Nanobody variants against holo-[acyl-carrier-protein] synthase

The surface this nanobody covers on holo-[acyl-carrier-protein] synthase from Alphaproteobacteria is mostly helical, with a short stretch of strand and a proline-containing loop alongside. It mixes acidic and basic side chains with leucine, isoleucine, phenylalanine and alanine. All structures and binding effects here are computed rather than measured, and they may be mistaken.

Target sequence: MLIGVGNDIVDIRRIEAVLDRMGERFIERILRPGERAYCERRHDFAAAVARHYALKEAAVKALGTGFRYGVGWRDVGLARPAPGQAFSKPMLTFEGGARQRIEAMLRPGEEVVADWSMSDEPPYATAYVVLFATEAGREKGPRAHAIAPTSEGA

Starting nanobody (VHH) sequence: QVQLQESGGGLVQPGGSLRLSCAASGFFSNYFQMSWVRQAPGEGREWVSDIGPKDRGTFYADSVKGRFTIARDNVKNTLYLLMDSLKSDDTAVYYCARGSAAYRGNSLDAYGHWGQGTQVTVSS

Folding the sequences together gives this model.
């Protein structure tokens, strides 16, 4: 069952202006540590930050919440692998308030599957997110990412 | 706001040396490419040297290779150009500039911020 679709377009120049004004406080507010480390390894740091910013905006649009109802910037993002780990597409994961929102939308035995894409063509960065509910258990294709809800009885 | 201020220019004899400095405001200047660009009187701007983000790589125009050294002090947020073996052809206004990820390539239009410049004069 489709939960939602979101997209966003970000002007990289706006991201650069915010980085210049707020410095590290912006990065710490927006990015998870793994996402920050990935962006810092890129030669196009500000464009990489812009792509991740767009992805988070797209994710919360797909949820239908925006950054409201307890959903924070770091509650949505990519589980970036450490350098040197196996080559694979990072999972889009939901934590905190975003996880709670998703869990309230799922029926017993369901899990959320998120897929995403990001790109840039200077001066713009963009991202797309698709969310849908599926039966928990079986492995999906290589590009489908399951985000199983955490059982509160665990 | 980002501000770039060059200093250290002056008059020098051929074969002499100068060190240019560019004070940069802003916490993230080390995450950007920084460049020196010069402009002789009546000429277009000529790229001189780059230092990559996080000091990843230094690059030089053929006309200055082996004589000029670019460096960055990330603690002081300052870019340097050490110029040795100066020639009359090196006479120009020297600008520092910060690259932008909003542009592709090495076009002079790809710099989002420029300093005011510092004059270097090599008397012949």
């Amino acid at each position: 069952m489709l939960i939602g679709v979101g997209n966003d377009i970000v002007d990289i120049r706006r991201i650069e202006a915010v980085l210049d004004r707020m410095g590290e406080r912006f990065i710490e507010r927006i990015l998870r540590p793994g996402e920050r480390a990935y962006c810092e390894r890129r030669h196009d740091f500000a464009a990489a930050v812009a792509r991740h910013y767009a992805l988070k905006e797209a994710a919360v649009k797909a949820l239908g919440t925006g950054f409201r109802y307890g959903v924070g910037w770091r509650d949505v993002g990519l589980a970036r692998p450490a350098p040197g780990q196996a080559f694979s597409k990072p999972m889009l994961t939901f934590e905190g308030g975003a996880r709670q929102r998703i869990e309230a939308m799922l029926r017993p035995g369901e899990e959320v599957v998120a897929d995403w894409s990001m790109s840039d063509e200077p001066p713009y960065a963009t991202a797309y997110v698709v969310l849908f509910a599926t039966e928990a258990g079986r492995e999906k294709g290589p590009r489908a990412h399951a985000i199983a809800p955490t059982s509160e009885g665990a | 706001q980002v501000q770039l201020q060059e200093s250290g220019g002056g008059l020098v004899q051929p074969g002499g040396s100068l060190r240019l400095s560019c004070a940069a405001s802003g916490f993230f200047s080390n995450y950007f490419q920084m460049s020196w660009v010069r402009q002789a009187p009546g000429e277009g701007r000529e790229w001189v040297s780059d230092i990559g983000p996080k000091d990843r790589g230094t690059f030089y125009a053929d006309s200055v290779k082996g004589r000029f050294t670019i460096a960055r002090d990330n603690v002081k947020n300052t870019l340097y150009l050490l110029m040795d073996s100066l020639k009359s052809d090196d006479t120009a206004v020297y600008y520092c500039a910060r690259g932008s990820a909003a542009y592709r390539g090495n076009s002079l239009d790809a710099y989002g911020h420029w300093g005011q410049g510092t004059q270097v004069t090599v008397s012949s």

Residues are numbered sequentially along each chain, not by an antibody scheme. Every replacement is in the binder, and each mutant is built on and compared with the best design so far, initially the starting sequence.

The predicted effect of p.Arg104Tyr on affinity is detrimental. Arg104, in CDR3, forms a salt bridge with target Glu121 and rests against target Pro122. Tyrosine cannot supply the positive charge, which may explain the loss, although the mutant has no reliable modelled position on the target. Arg104 stays.

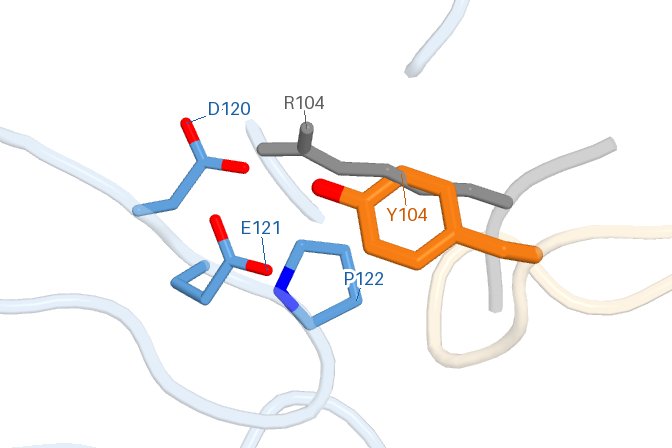
Close-up of p.Arg104Tyr, with the old side chain gray, the new one orange, and target Asp120, Glu121 and Pro122 blue. In every panel, a dashed line is a polar contact in that particular model; only those that persist from model to model count as bonds in the text.

For p.Tyr31Arg/p.Arg104Asn, the computed call on binding is unfavorable. Tyr31, in CDR1, hydrogen bonds to target Glu40 and lies against target Phe45. The pair removes this aromatic ring along with the charge of binder Arg104. The new contacts are uncertain and the blame cannot be divided, so both replacements are dropped.

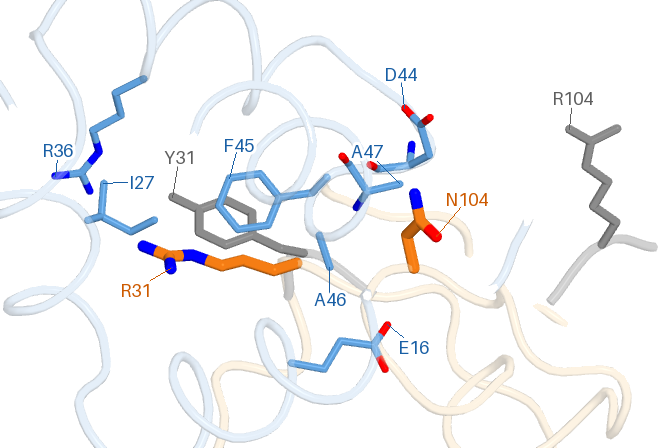
The p.Tyr31Arg/p.Arg104Asn mutant laid onto the earlier design's pose, with target residues including Ile27, Arg36 and Phe45.

Here p.Ala102Met is predicted to lower binding. The methyl group of Ala102, in CDR3, sits among target Ile12, Arg13 and Pro123. Methionine is also nonpolar but much longer, so crowding is a reasonable guess, with no dependable structure to confirm it. Alanine is retained.

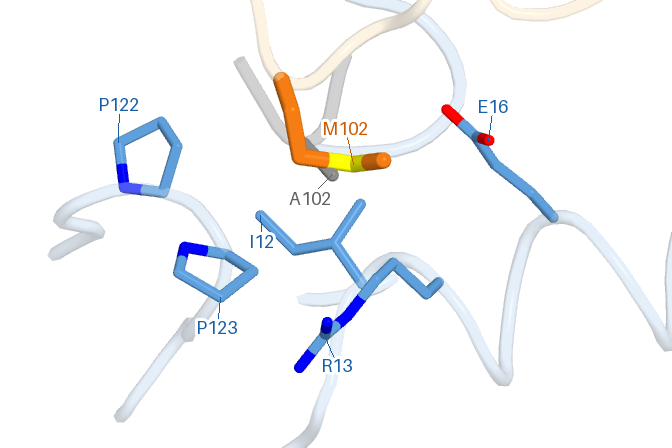
The p.Ala102Met site with target Ile12, Arg13, Glu16, Pro122 and Pro123.

As modelled, p.Arg98Trp is a loss for binding. Arg98, at the start of CDR3, makes a salt bridge with target Asp20. Where the tryptophan would settle is unclear, but a bulky neutral ring is probably a poor substitute opposite a carboxylate. The design keeps Arg98.

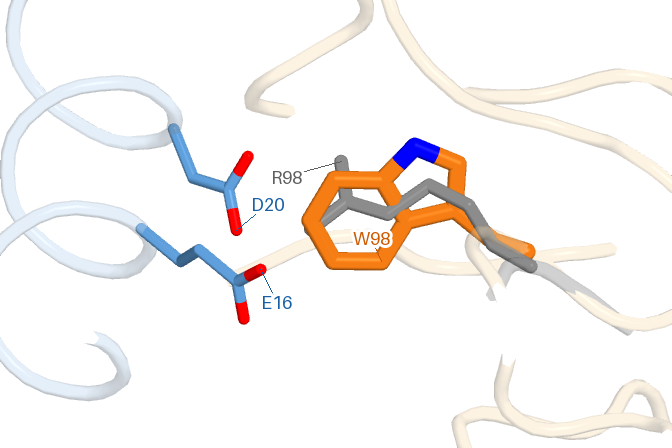
The p.Arg98Trp mutant laid onto the earlier design's pose, with target Glu16 and Asp20.

The expected effect of p.Phe27Leu/p.His113Phe on affinity is detrimental. Phe27, in CDR1, leans on target Gly23 and Glu24, while His113, in CDR3, only grazes target Asp20. One replacement removes a flat ring and the other makes a polar ring nonpolar. Neither new side chain can be placed with confidence, so the cause remains open, and neither is kept.

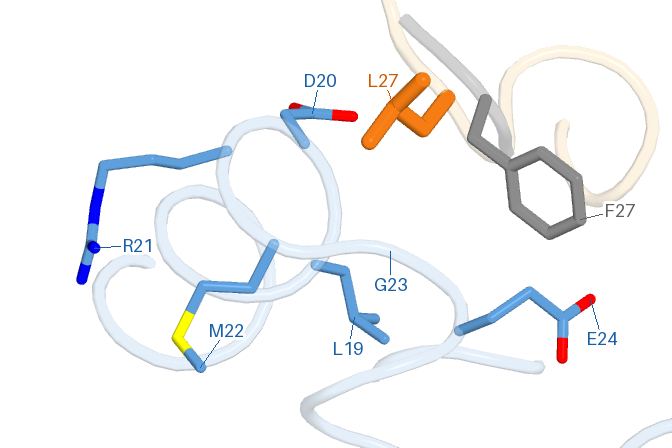
The p.Phe27Leu site with the target stretch from Leu19 to Glu24.

For p.Phe28Thr/p.Tyr31Phe, the computed call on binding is favorable. Beforehand, Phe28 in CDR1 covers a largely nonpolar target patch made of Leu19, Gly23, Glu24, Ile27 and Phe45. Afterwards Thr28 has no lasting contact, and Phe31 takes over that whole patch, giving up the tyrosine's hydrogen bond to target Glu40. A ring without a hydroxyl plausibly suits this setting, but neither replacement can be credited alone.

The rearrangement reaches further. Binder Pro53 gains contact with target Phe45, and binder Lys54 comes against target Glu40 and near the like charge of target Arg36. Binder Val2, Phe27 and Phe32 lose their contacts with target Asp20, Glu24 and Ala46, respectively. This mutant becomes the best design so far, and both replacements carry forward.

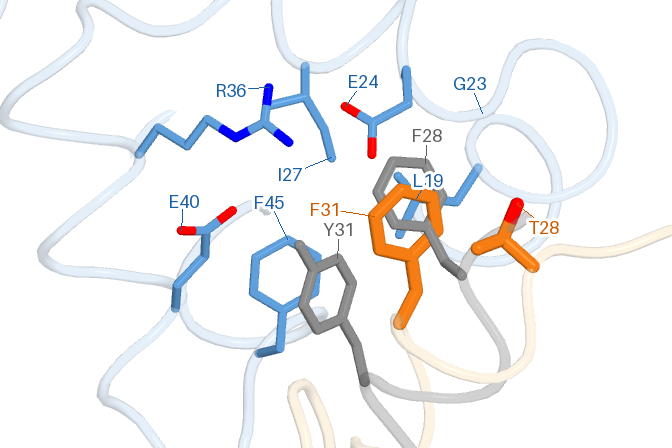
The p.Phe28Thr/p.Tyr31Phe sites with target Leu19, Gly23, Glu24, Ile27, Arg36, Glu40 and Phe45.

Here p.Phe32Lys/p.Ala101His sharply lowers predicted binding. Phe32, in CDR1, lies against target Glu16. Ala101, in CDR3, makes a backbone hydrogen bond to the same glutamate and nestles against target Ala46 and Ala47. Lysine might seem a natural partner for glutamate, yet the mutant yields no trustworthy arrangement. The lost ring, the bulk of histidine or both could be responsible, and the pair is discarded.

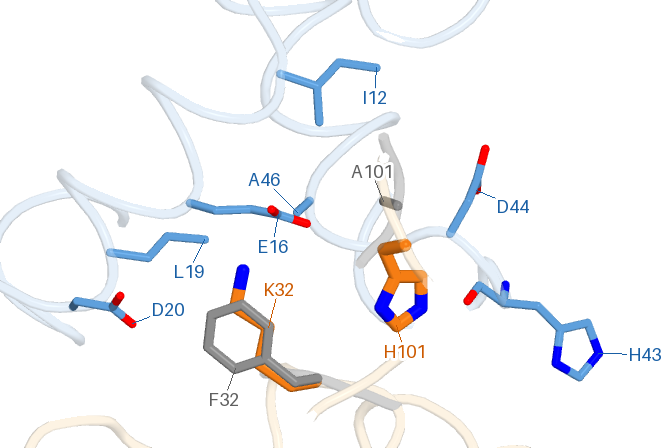
The p.Phe32Lys/p.Ala101His mutant laid onto the earlier design's pose, with target residues including Glu16, Asp20 and Ala46.

By the prediction, p.Ala102Leu is a large loss for binding. Binder Ala102 still fits against target Ile12, Arg13 and Pro123 in the best design so far. The leucine's contacts are unresolved, but a branched side chain now loses where a linear one did, suggesting that space is short. Ala102 stays.

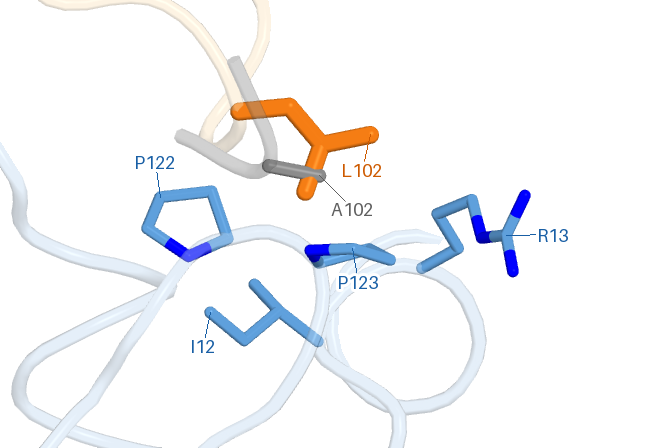
The p.Ala102Leu site with target Ile12, Arg13, Pro122 and Pro123.

The predicted effect of p.Phe32Trp on affinity is strongly detrimental. The replacement keeps an aromatic ring where binder Phe32 meets target Glu16, but enlarges it. The indole finds no well-defined place, and it seems that being aromatic is not enough here. Phenylalanine is retained.

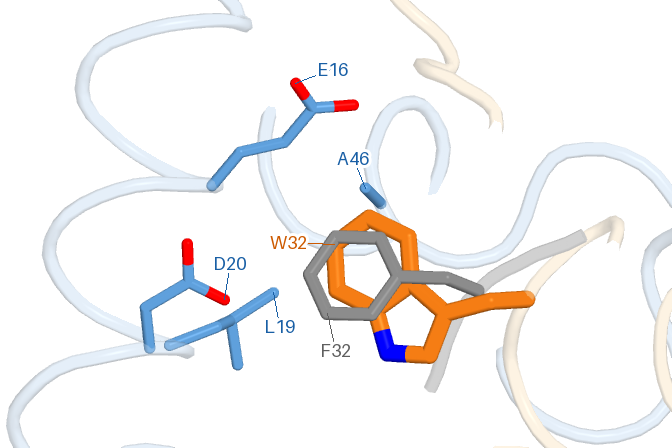
The p.Phe32Trp site with target Glu16, Leu19, Asp20 and Ala46.

When p.Ala102Met is evaluated with Thr28 and Phe31 in the binder, the computed call is strongly unfavorable. The alanine's contacts with target Ile12, Arg13 and Pro123 again give way to an uncertain structure. The altered CDR1 apparently does nothing to make room for methionine, which is dropped.

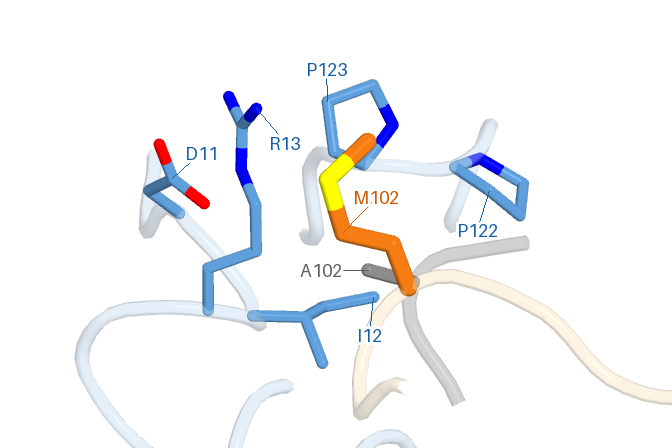
The p.Ala102Met mutant laid onto the earlier design's pose, with target Asp11, Ile12, Arg13, Pro122 and Pro123.

Here p.Phe32Leu is expected to lower binding greatly. Leucine preserves nonpolar character but lacks the flat face that binder Phe32 can offer target Glu16, and its own contacts cannot be established. Taken with the tryptophan result, this suggests that both size and shape matter. Phe32 stays.

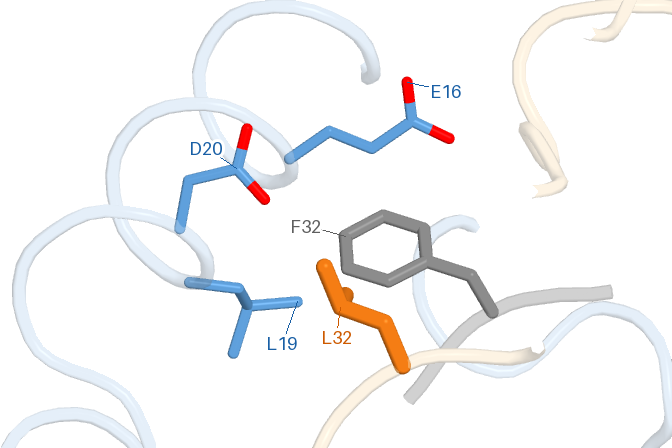
The p.Phe32Leu site with target Glu16, Leu19 and Asp20.

As modelled, p.Phe32Trp/p.Lys54Gly is a heavy loss for binding. Lys54, in CDR2, touches target Glu40 and Phe45 and forms a salt bridge with that glutamate, while lying close to positively charged target Arg36. Glycine removes the side chain altogether, and the mutant's placement is unreliable. Because p.Phe32Trp, beside target Glu16, is already very costly alone, the pair says little about position 54. Neither replacement is kept.

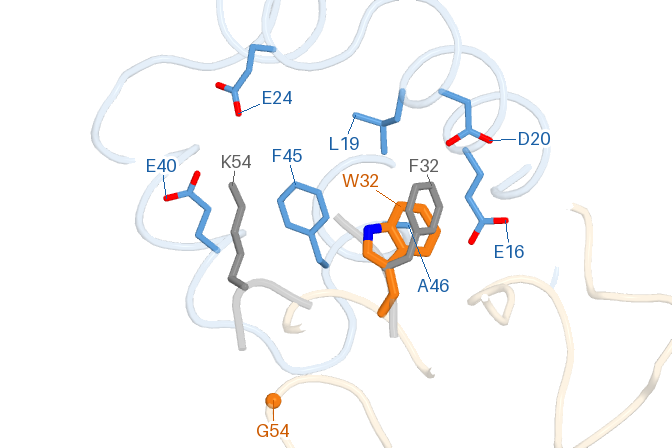
The p.Phe32Trp/p.Lys54Gly sites with target residues including Glu16, Asp20, Glu40 and Phe45.

The predicted effect of p.Lys54Phe on affinity is strongly beneficial. Binder Phe54 keeps the lysine's contacts with target Glu40 and Phe45, while both the salt bridge and the like-charge encounter with target Arg36 disappear. Relief of that repulsion, a ring better matched to target Phe45, or both probably outweigh the lost ion pair. A salt bridge has to be judged together with the other charges around it. Phe54 joins Thr28 and Phe31 in the best design so far.

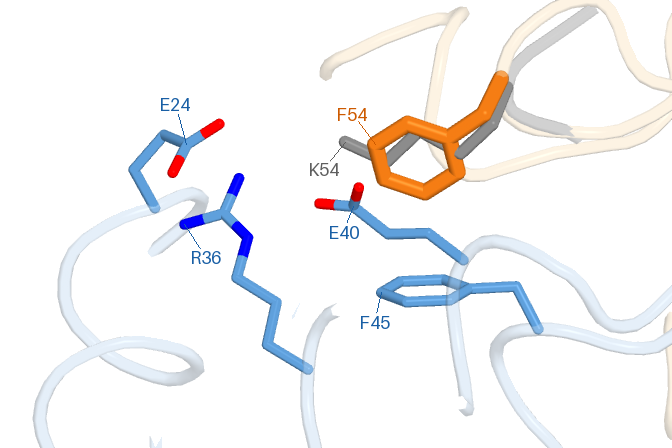
The p.Lys54Phe site with target Glu24, Arg36, Glu40 and Phe45.

For p.Phe31Val/p.Ala102Tyr, the computed call on binding is strongly unfavorable. Valine is probably too short to span the target patch that binder Phe31 covers, including Leu19, Ile27 and Phe45. Tyrosine adds bulk beside target Ile12, Arg13 and Pro123, where leucine and methionine already fare poorly. With no credible structure for the pair, the two effects cannot be separated, and both replacements are dropped.

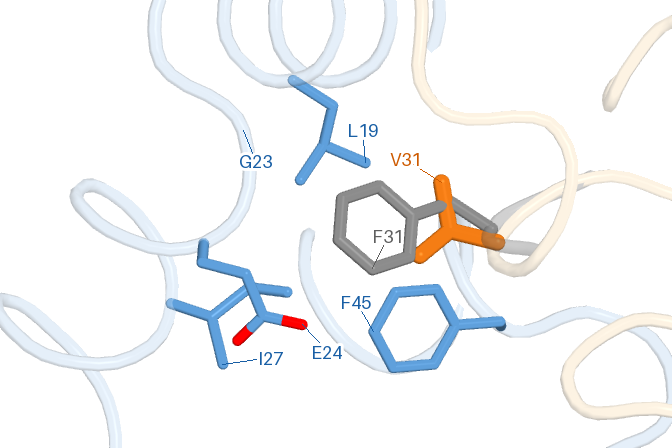
The p.Phe31Val site, with the mutant laid onto the earlier design's pose, and target Leu19, Gly23, Glu24, Ile27 and Phe45.

Here p.Gly26Tyr keeps predicted binding about steady. Gly26, in CDR1, only brushes target Asp20, and tyrosine does no more. The position seems to lie at the rim, where a large ring is tolerated but adds little. The best design so far keeps glycine.

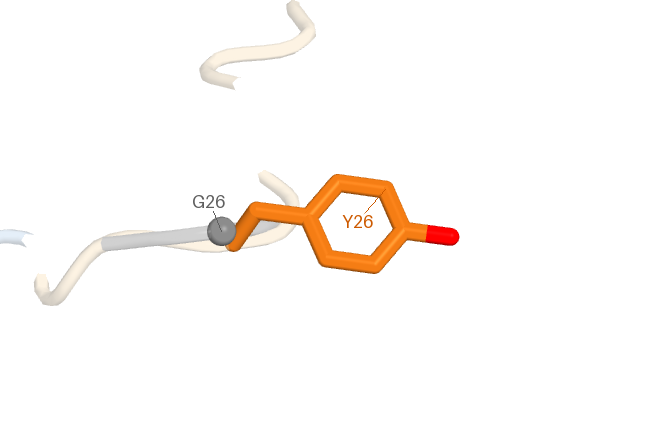
The p.Gly26Tyr site, with no target residue close enough to be drawn.

By the prediction, p.Arg104Glu is a large loss for binding. In the best design so far, binder Arg104 rests on target Pro122 without its earlier salt bridge. The glutamate cannot be located reliably, but it would bring a negative charge toward target Asp120 and Glu121. Repulsion may therefore add to the cost of losing arginine, already seen with tyrosine. Arg104 stays.

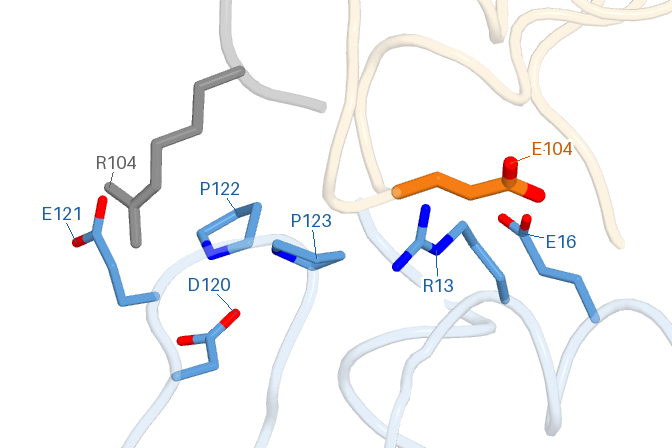
The p.Arg104Glu mutant laid onto the earlier design's pose, with target residues including Asp120, Glu121 and Pro122.

The expected effect of p.Gly99Arg on affinity is beneficial. Neither glycine nor arginine at this CDR3 position holds a persistent contact with the target, although framework Val2 of the binder regains its contact with target Asp20. The contacts do not really explain the gain, and an indirect effect on loop shape is only a possibility. Arg99 is carried forward.

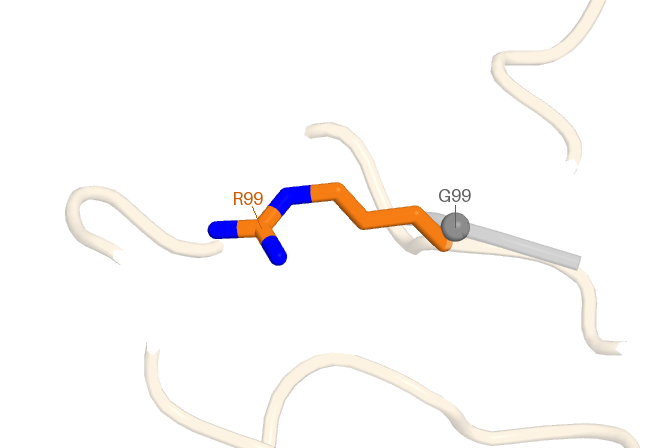
The p.Gly99Arg site, with no target residue near enough to be shown.

The best design overall is p.Phe28Thr/p.Tyr31Phe/p.Lys54Phe/p.Gly99Arg. It is predicted to bind far better than the starting nanobody, and its interface is modelled with confidence.

Final sequence: QVQLQESGGGLVQPGGSLRLSCAASGFTSNFFQMSWVRQAPGEGREWVSDIGPFDRGTFYADSVKGRFTIARDNVKNTLYLLMDSLKSDDTAVYYCARRSAAYRGNSLDAYGHWGQGTQVTVSS

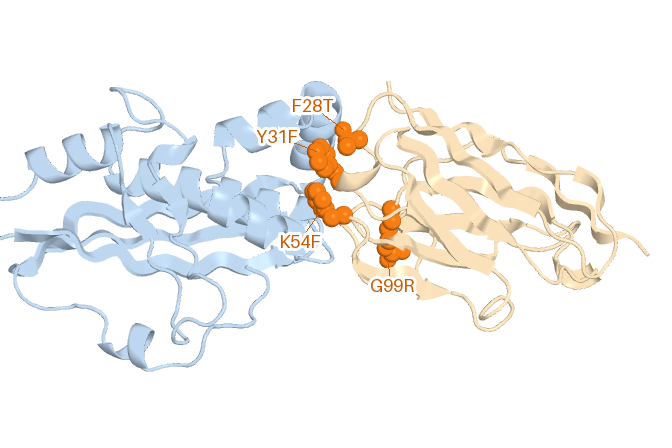
The whole final complex, with the target pale blue, the binder pale orange, and side chains that differ from the start as orange spheres.

The predictions favor a binder that brings phenylalanine rings to the target's nonpolar helical surface. Binder Phe31 covers target Leu19, Gly23, Glu24, Ile27 and Phe45, and with it in place, position 28 can do without a ring. Binder Phe54 meets target Glu40 and Phe45, flanked by binder Pro53 on target His43 and Phe45 and binder Arg56 on target Arg41. At binder position 32, against target Glu16, phenylalanine is preferred to both tryptophan and leucine.

At the target's acidic residues, the predictions favor arginines and hydrogen bond donors. Binder Arg98 pairs with target Asp20, which binder Val2 and Phe27 also touch. Binder Ser100 and the backbone of Ala101 hydrogen bond to target Glu16. In the final design, binder Arg104 lies on target Pro122 and engages target Asp120 through a salt bridge and a hydrogen bond to its backbone. Arginine is also favored over glycine at binder position 99, for no clear structural reason. Alanine suits binder position 102, against target Ile12, Arg13 and Pro123, and perhaps position 101, which is never varied alone.

The binder changes to avoid, on these predictions, are added bulk at 102, giving up the arginine at 98 or 104, exchanging Phe32, and returning to lysine at 54, beside target Arg36.